# A minibinder for a PD-(D/E)XK endonuclease domain: what the interface asks for

## The problem at this site

The target is a bacterial protein containing a PD-(D/E)XK endonuclease domain, a fold best known from enzymes that cut DNA. The site is chemically mixed. Lysines and an arginine give it positive charge, but glutamates sit among them, and between the charges lie a broad tryptophan, a leucine, prolines and small polar serines. A binder has to answer the charges while fitting closely against the greasy parts.

The binder is a minibinder of 78 residues, built from helices. Everything said here about structure or binding is calculated; none of it has been tested at the bench.

Target sequence: MSLKPQIVGNVGLYYVCFQLSLLGWNVMPTARNARGIDVVAYNGDASAYLGIQVKSLSKRSAVPVGTSLSKVMGDYWIVVTRIATTPVAYVLSQTEVLDRTHKAEKDGKASYWIEPGAYEVEEFKNAWPKIKLTFSET

Starting binder sequence: MSERERLARVLLDEYRYAMVKRELDAEAAVEFDEVMGQIVAGEIGDPEGAIRRVLDEEQDPEVRDWTLAALDEFYASR

This is the structural model for those sequences.
Amino acid sequence: MSLKPQIVGNVGLYYVCFQLSLLGWNVMPTARNARGIDVVAYNGDASAYLGIQVKSLSKRSAVPVGTSLSKVMGDYWIVVTRIATTPVAYVLSQTEVLDRTHKAEKDGKASYWIEPGAYEVEEFKNAWPKIKLTFSET
Amino acid sequence: MSERERLARVLLDEYRYAMVKRELDAEAAVEFDEVMGQIVAGEIGDPEGAIRRVLDEEQDPEVRDWTLAALDEFYASR
Repeated sequence: MSLKPQIVGNVGLYYVCFQLSLLGWNVMPTARNARGIDVVAYNGDASAYLGIQVKSLSKRSAVPVGTSLSKVMGDYWIVVTRIATTPVAYVLSQTEVLDRTHKAEKDGKASYWIEPGAYEVEEFKNAWPKIKLTFSET
Repeated sequence: MSERERLARVLLDEYRYAMVKRELDAEAAVEFDEVMGQIVAGEIGDPEGAIRRVLDEEQDPEVRDWTLAALDEFYASR
């Protein structure tokens, strides 16, 4: 029995919200039309906010990024796999997303994807504590 | 590169382009990726038929039509 893609997306979203809440984050799933951000997380005194993109998969598969890297948004991307059984999350910063995205190009048409071999990295696996606020770093 | 590998590469690239252009959820590509991998691995006796069956179930008509056009072009040009 396979789940519809929208439902798979919802399960991954709820899973991310659950895990972030366990770490003490306040979490707000975004409205359907919020571009590039699926969850907003903020600290206890609401002094800073993180944007989080969630990519949910029932099976091992590539993650779509888009038609341009300039449209990549979010402080972190979380790829949640095995949604229907035992979810496994891979936590990537925006820099790591950009570094691990593959470009496929033909006839001036480009698509950007993260292949499983690029996001299935031990340092990313269930790395929820990696998510943290980054203030100005001058 | 074998015809199966070339077919899978061409169709995967076209499917993926259409998907990101349509901004579909990651899960939408899972079955197509799986079938392409099976074709490359030699696990499917009728690659064209398998691709057409997966595309018949594609929920986004623009992704389906784009990818079907690429499939038809591949076989017209071989």

In the starting model, the binder's helices 1 and 2 do most of the work. On helix 1, Glu14 pairs with target Lys106, Arg16 pairs with target Glu115, and Arg16, Met19 and Val20 all lie against target Trp113. On helix 2, Ala26 sits against target Leu57 and Pro64, Glu27 hydrogen-bonds to target Ser58, and Glu34 pairs with target Lys59. Tyr17 and the more distant Trp66 rest on target Lys109.

Each step below changes the best design so far and is compared with it.

## Step 1: Arg78Gln

Arg78 is the last residue of the binder, in a loop, and makes no steady contact with the target. The change swaps a positive side chain for a neutral, polar one.

Following Arg78Gln, the binder–target complex shows improved binding in the prediction, and the change is carried forward. Gln78 makes no steady contact either, so the interface does not explain the gain.

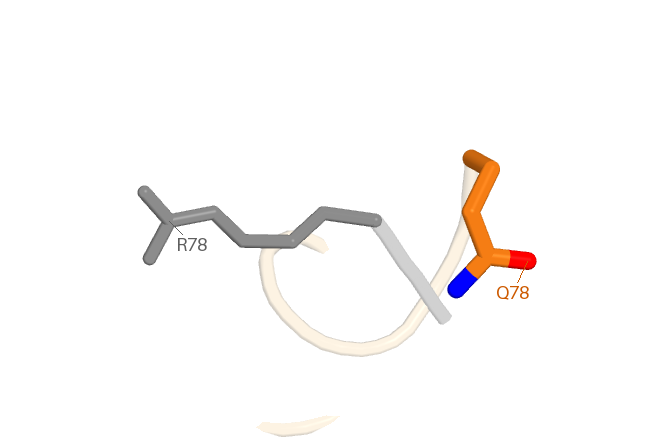
Close-up of Arg78Gln, with the old side chain in gray and the new one in orange; no target residue (blue) is close enough to be drawn. Only one of the repeated predictions is pictured each time, with dashes for its possible hydrogen bonds; some don't hold up in repeat predictions, and the text doesn't count them.

## Step 2: Glu23Asp

Glu23 lies in the loop between helices 1 and 2, where it forms a salt bridge with target Arg35. Aspartate keeps the negative charge on a shorter side chain.

The Glu23Asp variant is a drop: it is predicted to bind the target far worse, and Glu23 stays. The model gives no dependable placement for the variant, so its contacts cannot be read. The likely problem is length, since the charge is unchanged.

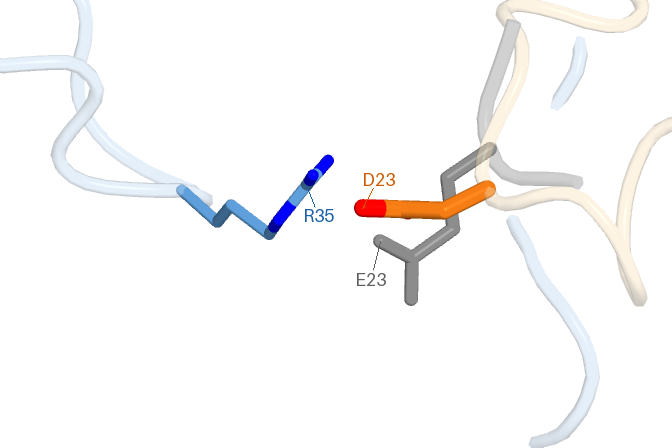
Close-up of Glu23Asp, laid onto the earlier design's pose, with target Arg35.

## Step 3: Ala26Phe

Ala26 is at the start of helix 2, with its small side chain against target Leu57 and Pro64. Phenylalanine puts a large aromatic ring in the same place.

Where Ala26Phe is made, this binder's predicted affinity slips by a large margin, and the change is not kept. No reliable binding pose emerges. A plausible reason is size: the ring may need more room than the helix leaves beside the target.

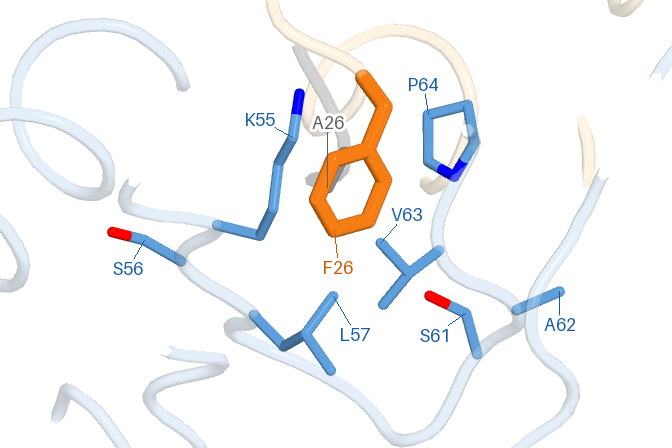
Close-up of Ala26Phe, with target residues including Leu57, Ala62 and Pro64.

## Step 4: Val20Ala + Arg22Ser

Val20, on helix 1, nestles among target Pro64, Gly66, Thr67, Ser111 and Trp113. Arg22, near the end of that helix, has no steady contact. The two changes shorten both side chains, and the second also removes a positive charge.

Following Val20Ala + Arg22Ser, the complex shows badly impaired binding in the prediction, and the best design so far stands. The model does not settle on a trustworthy arrangement. Lost greasy contact at position 20 may contribute, but this pair cannot show how much each change matters.

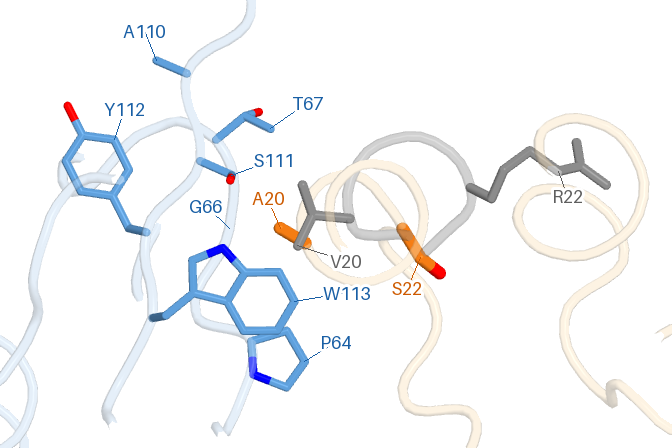
Close-up of Val20Ala + Arg22Ser, with target residues including Gly66, Thr67, Ser111 and Trp113.

## Step 5: Asp13His + Ala28Ser

Asp13, on helix 1, only grazes target Ala104. Ala28, on helix 2, lies at the edge of target Pro5. One change replaces an acid with an aromatic, mostly neutral ring; the other adds a small hydroxyl.

The Asp13His + Ala28Ser variant is a keeper, predicted to bind the target better, and both changes go forward. His13 now rests against target Glu105 and Lys106, while Ser28 touches Pro5 as lightly as alanine did. Asp33 loses a hydrogen bond to the backbone of target Ala62. The larger contact at His13 is a reasonable explanation, though the two changes were never separated.

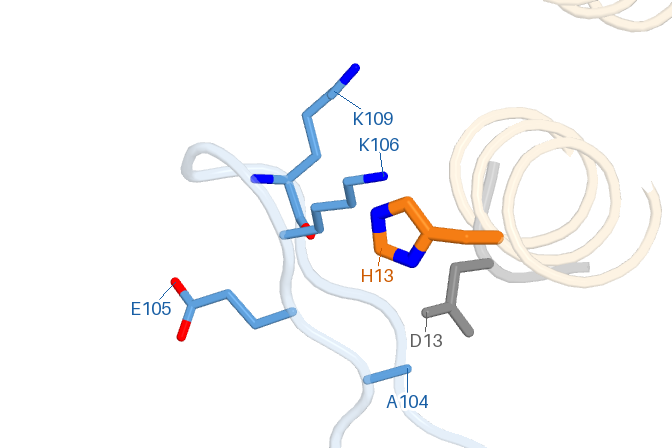
Close-up of Asp13His, with target Ala104, Glu105, Lys106 and Lys109.

## Step 6: Glu27Leu

Glu27, on helix 2, lies against target Pro5, Val8 and Ser58. Its side chain also hydrogen-bonds to Ser58, at both the backbone and the side chain. Leucine is similar in bulk but has no polar group.

Where Glu27Leu is made, predicted affinity slips heavily, and Glu27 stays. The variant has no pose worth interpreting. Leucine cannot replace the hydrogen bonds to Ser58, which probably accounts for much of the loss.

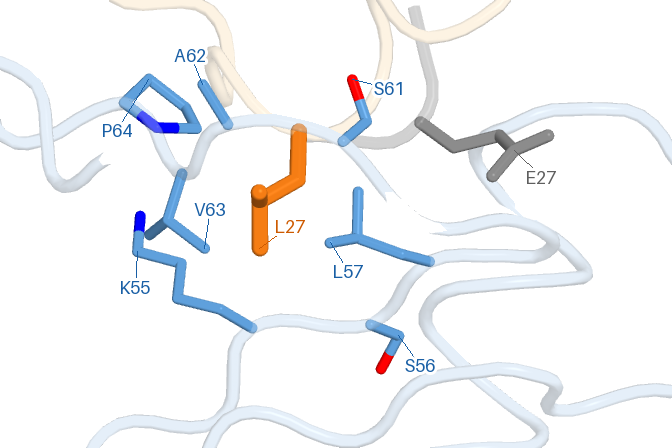
Close-up of Glu27Leu, laid onto the earlier design's pose, with target residues including Leu57, Ser61 and Pro64.

## Step 7: Asp33Glu

Asp33, on helix 2, hydrogen-bonds to target Ser61. Glutamate carries the same charge on a longer side chain.

Following Asp33Glu, the complex shows improved binding in the prediction, and the change joins the best design so far. The hydrogen bond to Ser61 is gone, and Glu33 makes only light contact with target Ser61, Ala62 and Trp113. Elsewhere, the backbone of Arg16 gains a hydrogen bond to target Trp113. This trade does not clearly explain the gain.

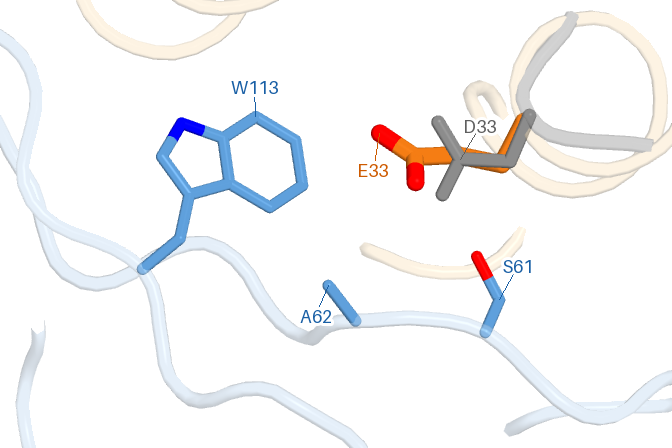
Close-up of Asp33Glu, with target Ser61, Ala62 and Trp113.

## Step 8: Ala26Val + Ala29Met

Both alanines are on helix 2. Ala26 sits against target Leu57 and Pro64, and Ala29 against target Trp113. The changes enlarge both side chains while keeping them nonpolar.

The Ala26Val + Ala29Met variant is a drop, predicted to bind far worse, so both alanines stay. The new side chains keep the old contacts, and Tyr17 gains one with target Ala110. But His13 loses Glu105, Met19 loses Trp113, and the Arg16 backbone loses its hydrogen bond to Trp113. The added bulk may be disturbing its neighbors; which change is responsible remains open.

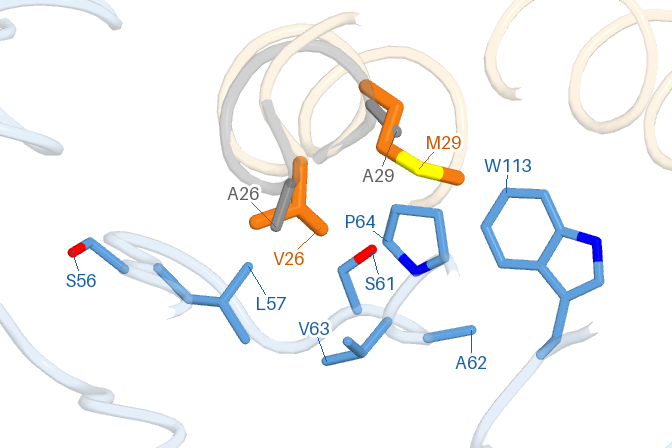
Close-up of Ala26Val + Ala29Met, with target residues including Leu57, Pro64 and Trp113.

## Step 9: Glu31Thr

Glu31, on helix 2, forms a salt bridge with target Lys59. Threonine is shorter and uncharged.

Where Glu31Thr is made, this binder's predicted affinity is preserved. With nothing gained, the best design so far keeps Glu31. Thr31 has no steady contact with the target. Glu34 also pairs with Lys59, which may be why the loss of one partner is tolerated.

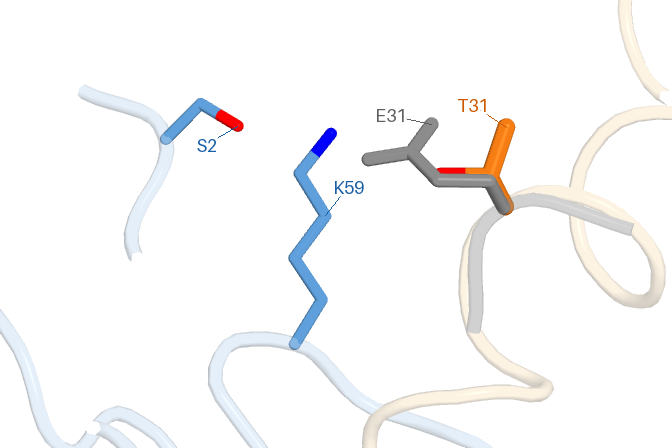
Close-up of Glu31Thr, with target Ser2 and Lys59.

## Step 10: Glu14Trp + Arg16Gln

Both residues are on helix 1. In the current model Glu14 pairs with target Lys109. Arg16 pairs with target Glu115, lies against Trp113 and hydrogen-bonds to Trp113 through its backbone. The changes bring in a large aromatic ring and a neutral amide.

Following Glu14Trp + Arg16Gln, the complex shows severely impaired binding in the prediction, and neither change is kept. The binder shifts on the target, and neither new side chain makes steady contact. Val30 also loses Ser61, and Glu31 loses Lys59. Glutamine has no charge to offer Glu115, which may be part of the trouble, but the two changes cannot be told apart.

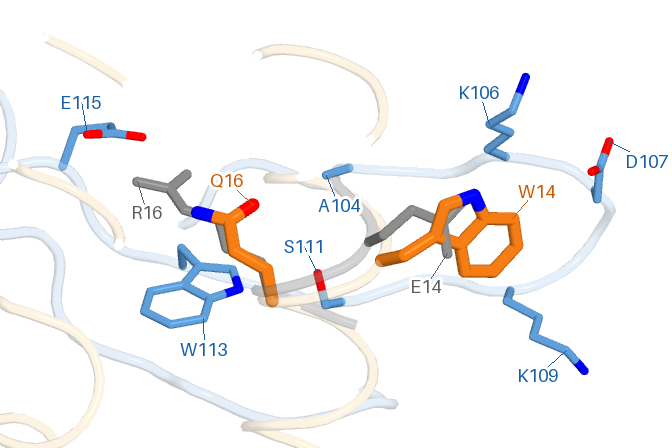
Close-up of Glu14Trp + Arg16Gln, with target residues including Lys109, Trp113 and Glu115.

## Step 11: Arg16Trp + Asp25Glu

Arg16 holds the same contacts with target Trp113 and Glu115. Asp25, in the loop before helix 2, just reaches target Pro5 and Pro64. Here arginine gives way to a bulky aromatic, and aspartate to a longer acid.

The Arg16Trp + Asp25Glu variant is a drop, predicted to bind the target far worse, and the best design so far is unchanged. No usable pose results. Tryptophan cannot form the salt bridge with Glu115, a likely cost, although the effect of Asp25Glu is unknown.

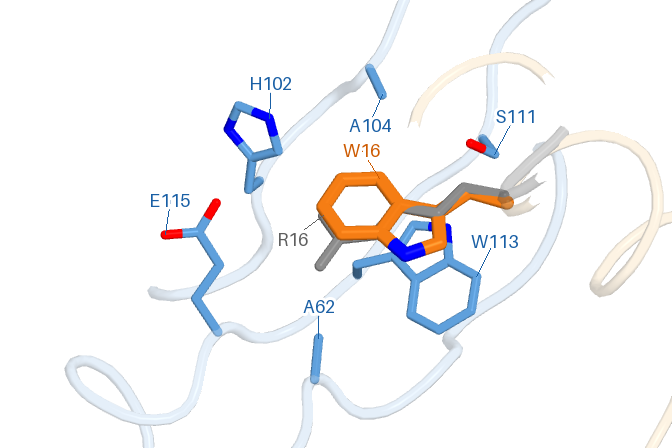
Close-up of Arg16Trp, with target residues including Ser111, Trp113 and Glu115.

## Step 12: Glu14Asn

Glu14 is changed alone this time. It pairs with target Lys109, and asparagine is both shorter and neutral.

Where Glu14Asn is made, predicted affinity slips by a large margin, and Glu14 stays. The model offers no secure placement. Asparagine gives up both charge and length, and this change alone cannot say which loss matters.

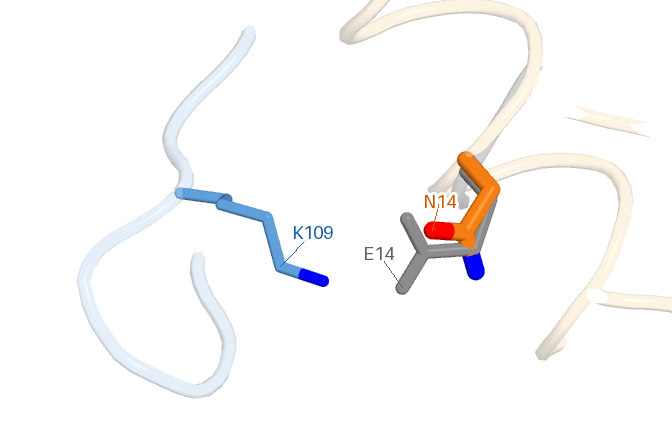
Close-up of Glu14Asn, laid onto the earlier design's pose, with target Lys109.

## Step 13: Glu23Ser

Glu23 still forms its salt bridge with target Arg35 from the loop. Serine is small and uncharged.

Following Glu23Ser, the complex shows strongly impaired binding in the prediction, and the change is dropped. Again the pose is too uncertain to read. Serine cannot pair with Arg35, and the earlier aspartate result suggests that charge on a shorter side chain is not enough either.

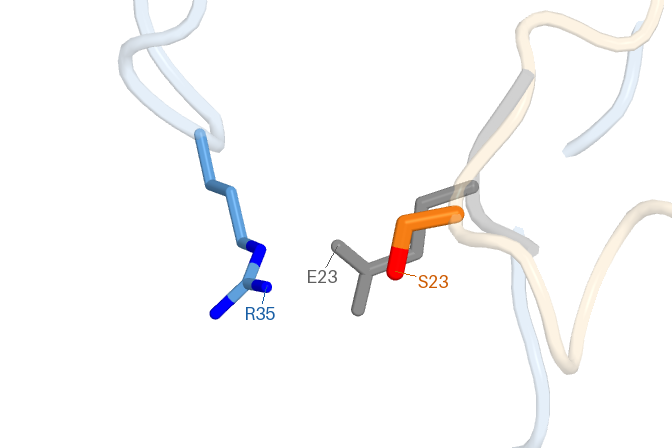
Close-up of Glu23Ser, laid onto the earlier design's pose, with target Arg35.

## Step 14: Val10Ala

Val10 is on helix 1 and has no steady contact with the target. Alanine trims it slightly.

The Val10Ala variant is no gain, no loss: its predicted binding is about the same, and Val10 is retained. Ala10 makes no steady contact either, which fits a position that contributes little directly to the interface.

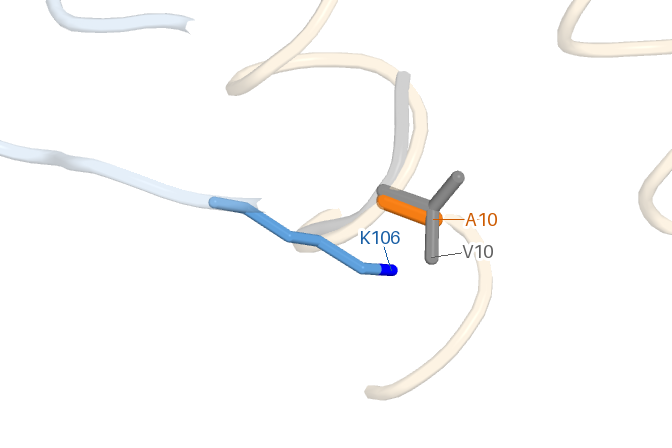
Close-up of Val10Ala, with target Lys106.

## Step 15: Leu24Phe + Glu34Ile

Leu24, in the loop, brushes target Pro64. Glu34, on helix 2, lies along target Lys59 and forms a salt bridge with it. The changes put a ring at 24 and a greasy, uncharged side chain at 34.

Where Leu24Phe + Glu34Ile is made, predicted affinity slips heavily, and neither change is kept. Phe24 still only brushes Pro64. Ile34 stays against Lys59 but cannot pair with its charge, a likely part of the cost. The Arg16 backbone also loses its hydrogen bond to Trp113. The pair leaves the blame unassigned.

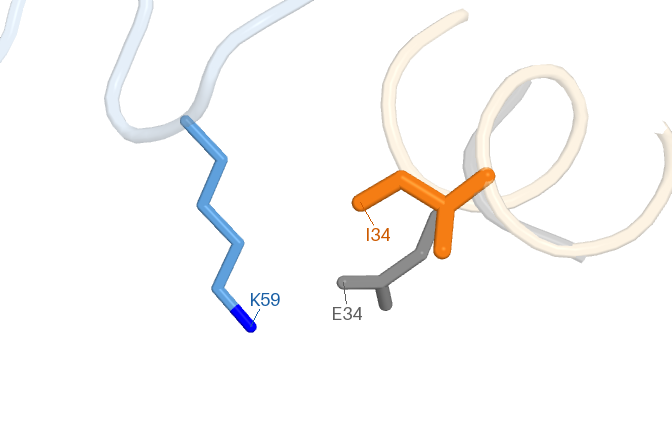
Close-up of Glu34Ile, with target Lys59.

## Step 16: Val20Ala

This change tests position 20 without Arg22Ser. Val20 touches target Gly66, Thr67, Ser111 and Trp113.

Following Val20Ala, the complex shows impaired binding in the prediction, plainly though not drastically, and valine stays. Ala20 keeps only Gly66. Tyr17 gains Ala110, but Val30 loses Ser61 and the Arg16 backbone loses its hydrogen bond to Trp113. The smaller side chain probably leaves this patch underfilled.

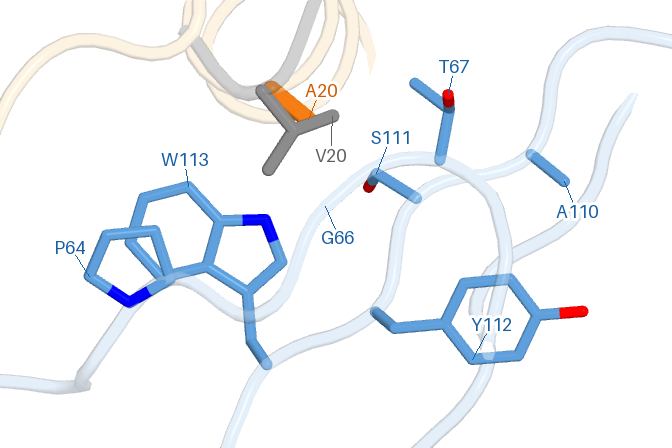
Close-up of Val20Ala, with target residues including Gly66, Thr67, Ser111 and Trp113.

## Step 17: Arg16Thr + Glu34Asp

Arg16 serves target Trp113 and Glu115, while Glu34 serves target Lys59. Threonine is short and neutral; aspartate keeps its charge but is shorter than glutamate.

The Arg16Thr + Glu34Asp variant is a drop, predicted to bind far worse, and both original residues remain. The model finds no dependable pose. Threonine cannot pair with Glu115, which may well matter, but the share owed to Glu34Asp is unresolved.

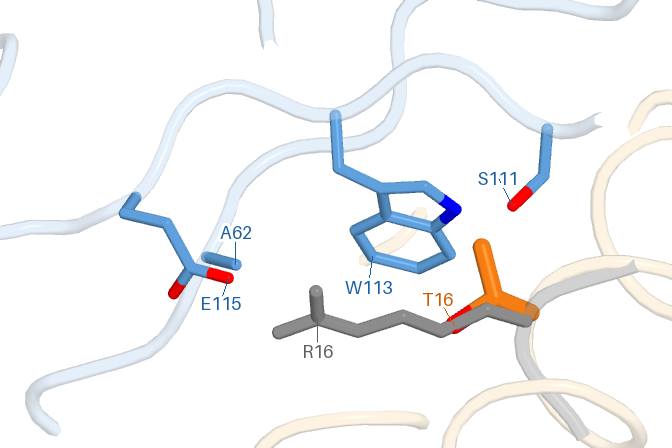
Close-up of Arg16Thr, laid onto the earlier design's pose, with target Ala62, Ser111, Trp113 and Glu115.

## Step 18: Glu14Tyr

Glu14 again starts from its salt bridge with target Lys109. Tyrosine exchanges the charge for a large aromatic ring with a hydroxyl.

Where Glu14Tyr is made, predicted affinity is preserved, and the best design so far keeps Glu14. Tyr14 lightly touches target Lys106 and Asp107. Val30 loses Ser61, and Glu31 loses its pairing with Lys59. The salt bridge at 14 therefore seems dispensable in itself; the larger side chain may compensate in a way that asparagine cannot.

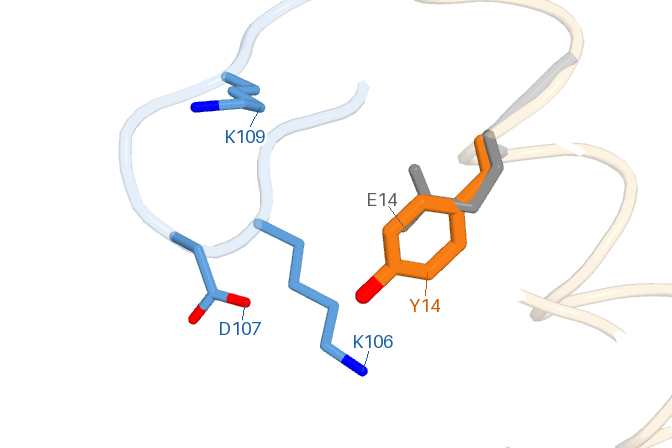
Close-up of Glu14Tyr, with target Lys106, Asp107 and Lys109.

## Step 19: Tyr17His + Glu23Ser

Tyr17, on helix 1, lies against target Lys109, and Glu23 pairs with target Arg35. The changes give a smaller ring at 17 and a short, neutral side chain at 23.

Following Tyr17His + Glu23Ser, the complex shows severely impaired binding in the prediction, and neither change is kept. No trustworthy pose is available. Glu23Ser alone already had a large cost, so this result says little about histidine at 17.

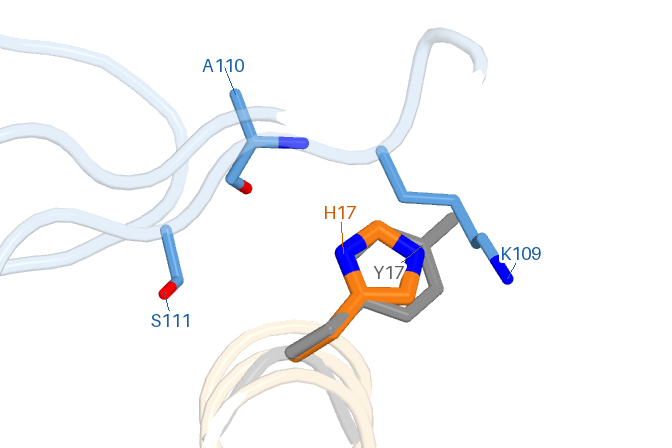
Close-up of Tyr17His, laid onto the earlier design's pose, with target Lys109, Ala110 and Ser111.

## The overall best design

The overall best is the design reached at step 7. It differs from the start by Asp13His, Ala28Ser, Asp33Glu and Arg78Gln, and is predicted to bind far better than the starting binder.

Final binder sequence: MSERERLARVLLHEYRYAMVKRELDAESAVEFEEVMGQIVAGEIGDPEGAIRRVLDEEQDPEVRDWTLAALDEFYASQ

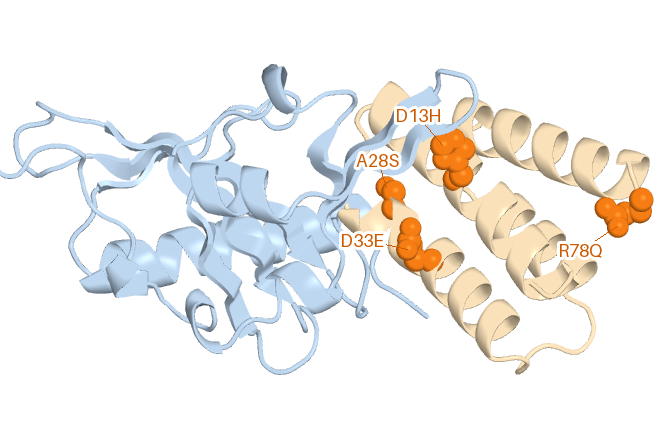
The whole final complex, with the target in pale blue, the binder in pale orange and the side chains that differ from the start as orange spheres.

## What this target wants from a binder

The predictions favor well-placed charges of the right length. Glu23 is the clearest case: target Arg35 appears to want a full glutamate, since both aspartate and serine cost a great deal. Glu27 should keep its polar reach to target Ser58. Arg16, facing Trp113 and Glu115, is best left alone, because every variant replacing it fared far worse, though always alongside another change. Glu34 deserves the same caution opposite Lys59.

The greasy contacts favor fit over bulk. Valine at 20 suits the patch around Trp113 better than alanine. At 26, a small side chain looks best against Leu57 and Pro64: phenylalanine is strongly disfavored, and valine failed in company with Ala29Met.

Some positions are more forgiving. Position 14 accepts glutamate or tyrosine but not asparagine, while Glu31Thr and Val10Ala make little difference. Glutamate is preferred to aspartate at 33, and glutamine to arginine at 78, for reasons the contacts leave unclear. Histidine at 13, tested together with serine at 28, is a promising way to engage Glu105 and Lys106.

The changes to avoid are those that shorten or neutralize Glu23, remove the polar group of Glu27, or crowd the start of helix 2.